# Designing a minibinder for a PPOX class oxidoreductase

The target is a TIGR03618 family F420-dependent PPOX class oxidoreductase from a Chloroflexota bacterium.

Target sequence: MPIQLSEEMQSFLSQPIPAVVSTVRKDGSVQMNPIWYDLDGHRIRLNPTTSRRWGKRLDAGAEVTLFFIDPNNMWRWAEIRGRVTGKTQEGGEEHIDTLSRRYLGHDYSDHRTDDPRQVVVVEPLRIGGTIDAT

Starting binder sequence: MSKAELARAKAFFAFSAAAKIAKEKGGSFLNSKGSKEEIENLFSEMLENGLDEEEAISFIQFFFNPSKKELKELLEKFRKAKKK

Predicted starting complex, target first:
């Protein structure tokens, strides 16, 4: 069953903190990549390029683990296990611009027609870490 | 250590190491500028701490956004040294 993010978690994740996506390779090993993200309600949006291996592993139905660490206070962190609800190129270039403004303060500088951006939507299933009050 | 615990430990290491470099340069975590030597040392430390080459490259790209030339030179230096 998908879960709702607490108000504390939504406040935490609304900050442009770095995230790590954790995906499983064909041989069963885990690969980690640092990424940008944002929130859309209680869902988390990611933005890989089409060629990016971690993004290729995240078709609808895939499970994914996300890890969030406040770089200014490493005691504040969250781990979210989720499921991908969809992946689409629709709005992908607009979304990477939104992420770029969130993290860097300006539009993204490297839009590539030969390797377009995708929006990956993740619904949370399980939450860990130090952010939630309970 | 479970796979999830190992992944978290590697992420903490990578973020902590990058934040230290940014702080020493007076920059922010998201807009760090590292010298060639600092990036090379961090790359080596990431490998020593259990990140593989792909992971370490992705963290270096994320923290420092090196040019394609700089990244190529880093990989060539590392691979040559590894063959020793």

All structures and binding effects here are computed predictions, and experiments might show something different.

## The helices against the target's strands

Problem: Does the A4L/L42F variant outperform the starting design at binding?

Solution: Yes, it is predicted to, and it becomes the reference on which further changes are made. In the binder's first helix, A4 only grazes target E79, whereas L4 rests against target T65 and F67. Position 42, in the second helix, makes no lasting target contact with either side chain. Leucine's longer nonpolar reach is the likelier explanation, though neither change is tested alone.

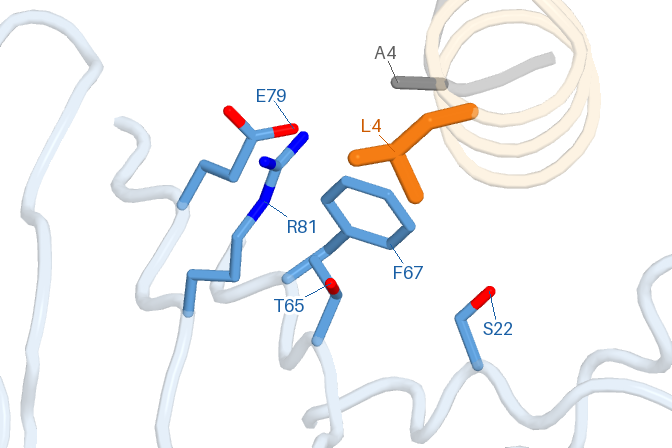
A4L near target T65, F67 and E79, with the old side chain gray, the new one orange and target residues blue. The close-ups each come from a single predicted structure, whose polar contacts are dashed; the description keeps to bonds found in a majority of the models.

Problem: Would the F59Y variant bind more weakly than the reference, or more strongly?

Solution: Far more weakly, by prediction, so F59 stays. This third-helix phenylalanine lies against target V20 and P34. Tyrosine keeps only P34, and several other binder residues lose their packing with target M32. The added hydroxyl probably fits poorly on this nonpolar patch.

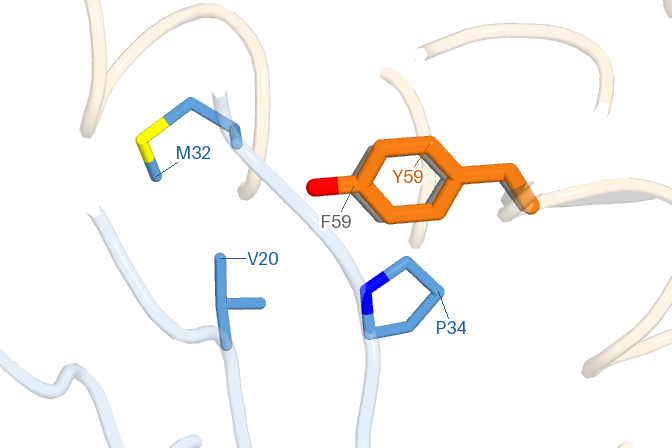
F59Y beside target V20, M32 and P34.

Problem: Is F12Q affinity-enhancing, affinity-reducing or affinity-neutral?

Solution: Affinity-neutral, as modelled, and it is not adopted. F12, in the first helix, touches target I69 and W77, while glutamine reaches only I69. An aromatic ring appears dispensable here.

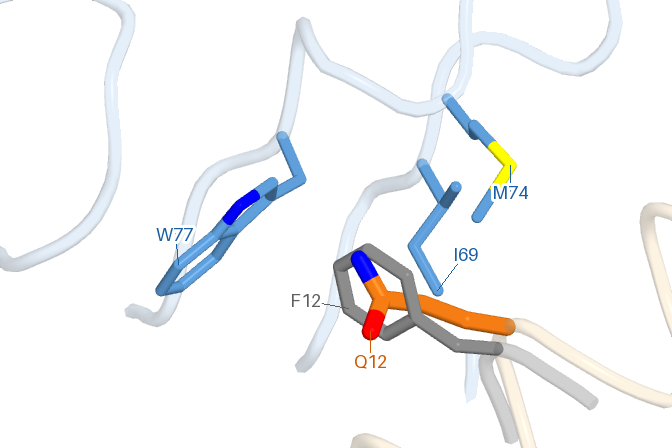
F12Q beside target I69, M74 and W77.

Problem: In which direction does L4F/E54F/F59L shift affinity?

Solution: Downward, in the prediction, so the reference stands. Binder F4 leaves target F67 for S22, V24 and V30, keeping T65. In the third helix, F54 merely leans on target R53, where glutamate forms a salt bridge along with a hydrogen bond to target Q31. Binder L59 keeps target P34 but trades V20 for M32. Any of these changes could be responsible.

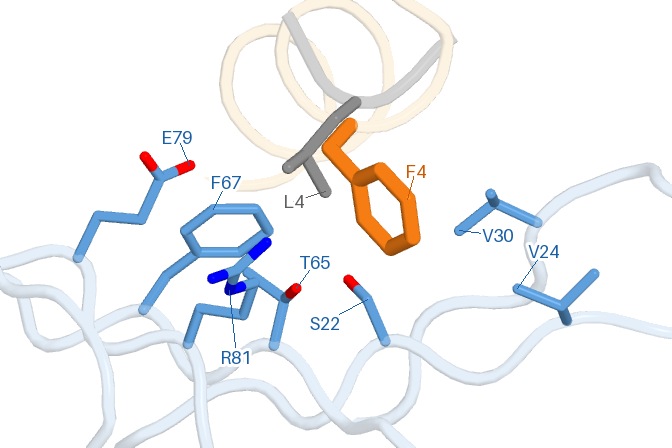
L4F among target S22, V24, V30, T65 and F67.

Problem: What does K3L/N31L do to binding?

Solution: Nothing notable; predicted binding holds steady, and neither change is kept. Near the start of the first helix, K3 hydrogen-bonds to the backbone of target G28, while L3 instead touches target V30, perhaps an even trade. Binder loop position 31 meets target L104 with either side chain.

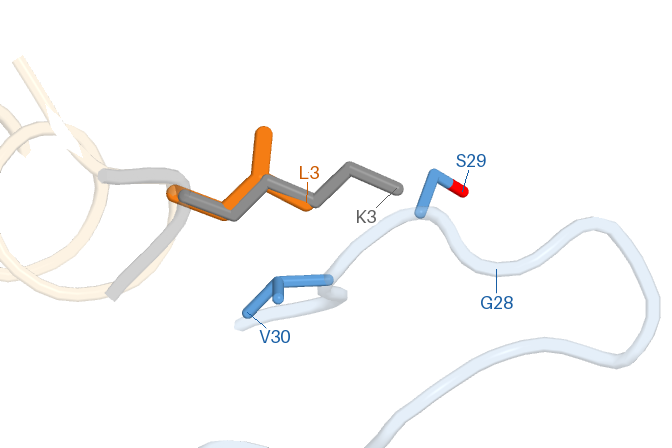
K3L beside target G28, S29 and V30.

Problem: Does the E55D variant outperform the reference at binding?

Solution: No, they are expected to perform alike, and E55 stays. The shorter acid in the third helix still lies against target M32 and hydrogen-bonds to its backbone. It gives up contact with target Q31 but gains a salt bridge to target R25, so either acid seems to suit this spot.

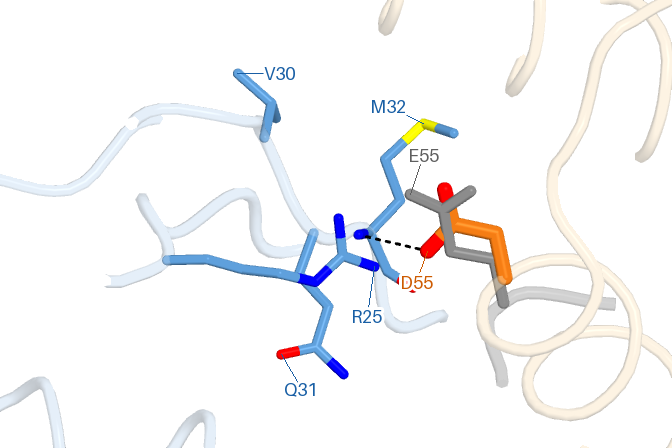
E55D beside target R25, Q31 and M32.

## The binder loop and neighbouring helix positions

Problem: Would the S16D/F29L/L30Y variant bind more weakly or more strongly?

Solution: Probably neither; computed binding is roughly equal, and the reference is unchanged. First-helix position 16 still only brushes target M74. In the binder loop, L29 retains the contacts with target P18 and P71, while Y30 adds target Y103 and a hydrogen bond to the backbone of target P16. Losses elsewhere, including binder F62's contact with target P18, may offset these gains.

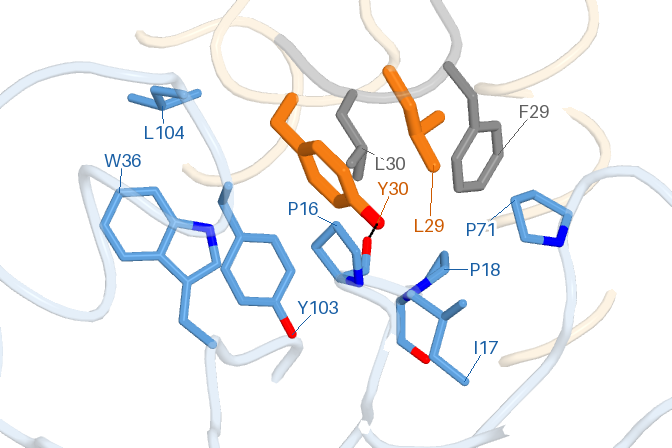
L30Y and F29L near target P16, P18, P71 and Y103.

Problem: Does S16A/S58L/F59Y count as affinity-enhancing, affinity-reducing or affinity-neutral?

Solution: Strongly affinity-reducing, as predicted, and it is set aside. Binder A16 has no stable target contact, and third-helix L58, like serine, only skims the surface around target N33. Binder Y59 again loses target V20. Since F59Y alone causes a similarly large predicted drop, it is the main suspect.

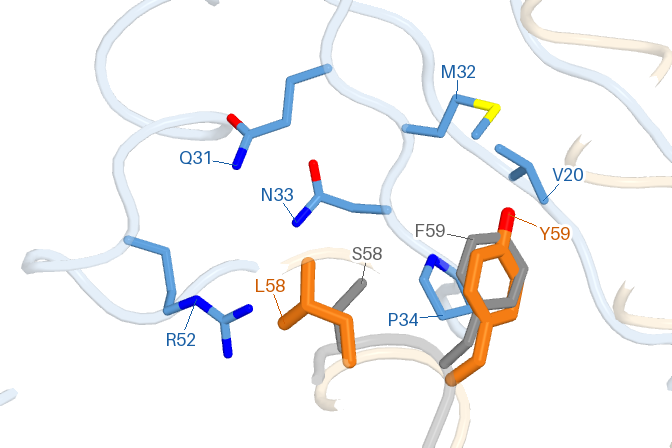
F59Y and S58L near target V20, M32, N33 and P34.

Problem: Which way does L30W move affinity?

Solution: Neither way; modelled affinity is about the same, and L30 stays. Tryptophan extends this loop position's contact from target P18 to I17 and Y103, while neighbouring binder N31 loses target L104. Extra bulk here seems to bring no net benefit.

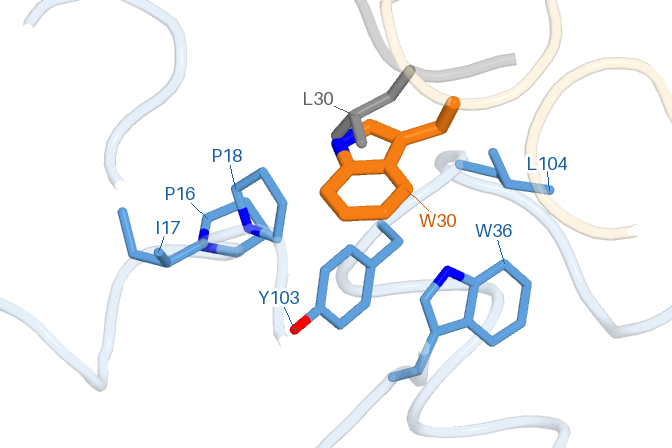
L30W near target I17, P18, Y103 and L104.

Problem: What does S16A alone do to binding?

Solution: Nothing notable is predicted, so serine remains. Both side chains make only glancing contact with target M74, which suggests that the serine hydroxyl contributes little.

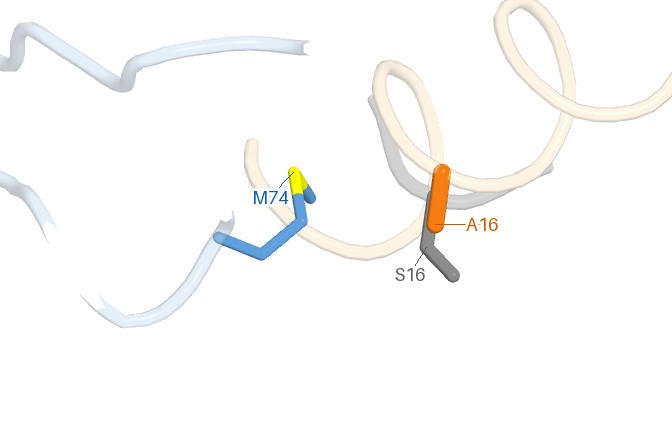
S16A beside target M74.

## Around the target's prolines and V20

Problem: Does the F15V variant outperform the reference at binding?

Solution: Yes, it is predicted to, and it becomes the reference. In the first helix, F15 touches target P18, V20, I69 and M74; valine exchanges V20 for P71 and keeps the rest. New contacts also appear between binder A7 and target F67, binder A19 and target P71, and binder F63 and target P18. The smaller side chain may let the surrounding helices settle more snugly.

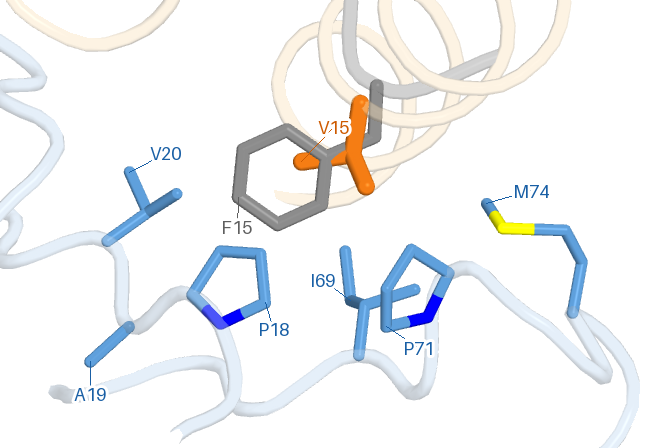
F15V among target P18, V20, I69, P71 and M74.

Problem: Would the K10M/A11N variant bind more weakly or more strongly?

Solution: Much more weakly, according to the prediction, and it is dropped. In the reference's first helix, K10 lies along target M32 and A11 sits against target V20. The variant cannot be placed reliably on the target, so its contacts are unknown. Asparagine may be too large and polar for alanine's niche, but K10M could also contribute.

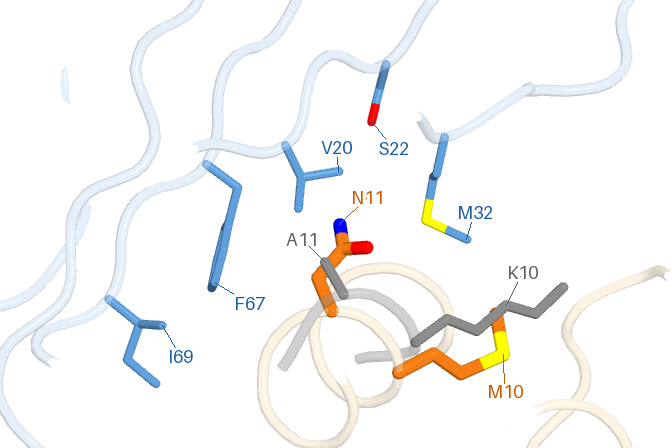
A11N and K10M with target V20, M32 and F67.

Problem: Is F29Y affinity-enhancing, affinity-reducing or affinity-neutral?

Solution: Affinity-neutral, as computed, so the reference stands. The loop's ring stays against target P18 and P71, and its new hydroxyl bonds to the backbone of target P16. That bond may only repay the cost of taking both groups out of water.

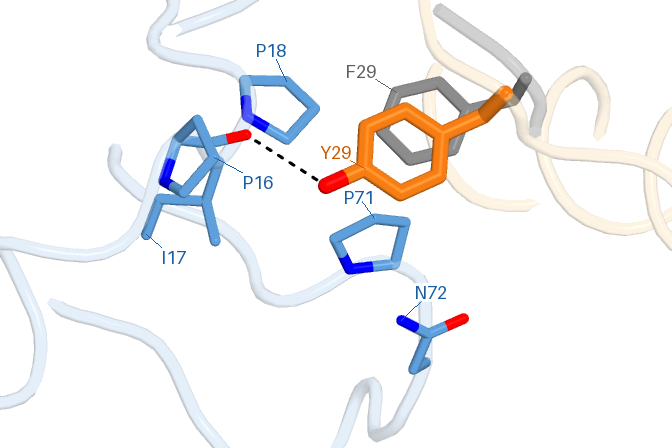
F29Y beside target P16, P18 and P71.

Problem: In which direction does S16I/F62V shift affinity?

Solution: Downward; predicted affinity drops, and neither change is kept. Binder I16 now rests on target M74, while binder V15 loses that contact. In the third helix, F62 spans target P18, P34, I35 and W36, but valine reaches only P34. Losing the broad ring is the likelier cause, although the changes are not separated.

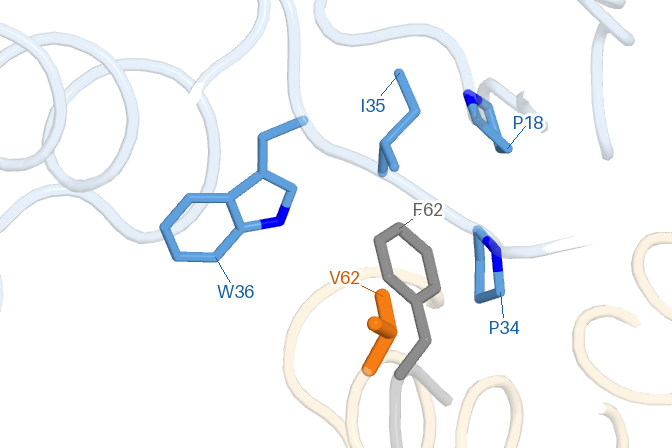
F62V beside target P18, P34, I35 and W36.

Problem: What does A11Q/L30V/F62N do to binding?

Solution: It greatly weakens predicted binding, and the reference stays. Beforehand, binder A11, L30 and F62 meet target V20, Y103 and the patch around P34, respectively. No dependable bound structure emerges for the variant. Polar amides at two nonpolar sites are a plausible cause, but no single change can be blamed.

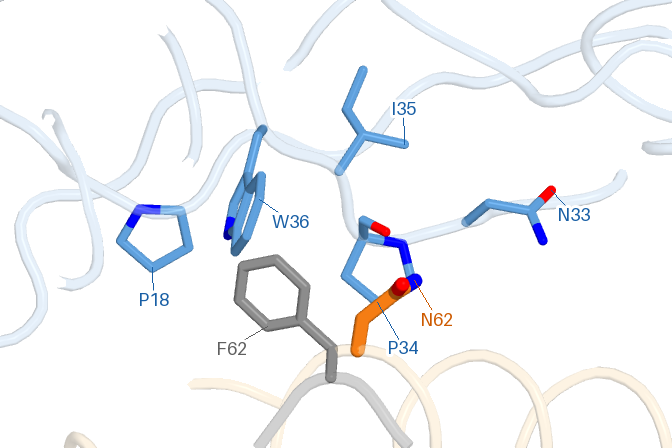
F62N, overlaid on the reference's pose, near target P18, P34, I35 and W36.

Problem: Does the F12L/G27K/F29Y variant outperform the reference at binding?

Solution: Yes, it is expected to, and all three changes are kept. Binder L12 holds target I69 and W77 but lets go of M74. Loop position 27 makes no lasting target contact before or after. Binder Y29 keeps target P18 and P71, adds I17 and hydrogen-bonds to the P16 backbone. F29Y alone is neutral, so the gain presumably involves the other changes or their combination; the contacts do not settle how.

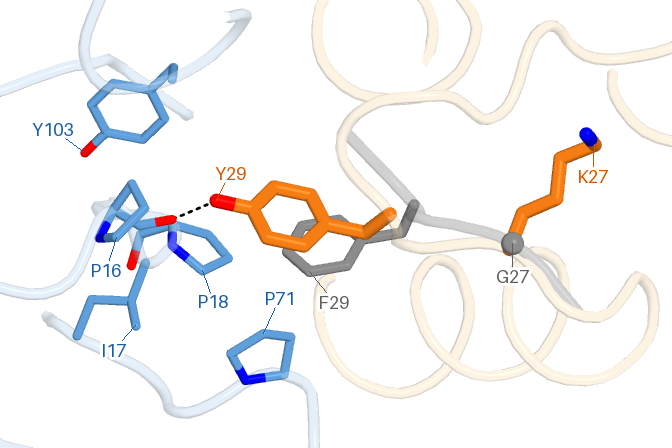
F29Y and G27K with target P16, I17, P18 and P71.

## The whole interface

The best design carries A4L/F12L/F15V/G27K/F29Y/L42F and is predicted to bind far better than the start.

Final binder sequence: MSKLELARAKALFAVSAAAKIAKEKGKSYLNSKGSKEEIENFFSEMLENGLDEEEAISFIQFFFNPSKKELKELLEKFRKAKKK

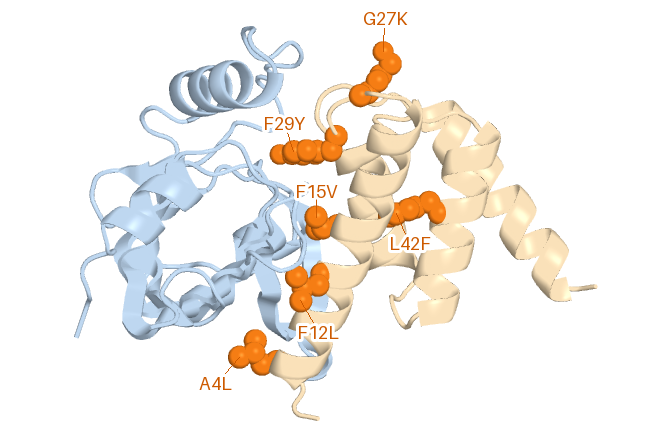
The final complex, with the target pale blue, the binder pale orange and the changed side chains as orange spheres.

The predictions favor small to medium nonpolar side chains along the binder's first helix: L4 against target T65 and F67, A11 against V20 and F67, L12 against I69 and W77, and V15 against P18 and I69. Of the adopted changes, only F15V is shown to help by itself. In the third helix they favor keeping phenylalanine at 59, over target V20 and P34, and at 62, across target P18 and P34 to W36.

Around this core, binder acids D52 and E54 pair with target R25, and E54 also with R53, while position 55 accepts either acid. Binder positions 16, 29 and 30 appear tolerant, and added contacts there do not by themselves promise better predicted binding. The clearest thing to avoid is tyrosine at 59. Variants with several changes also argue against larger polar residues at 11 and small or polar ones at 62.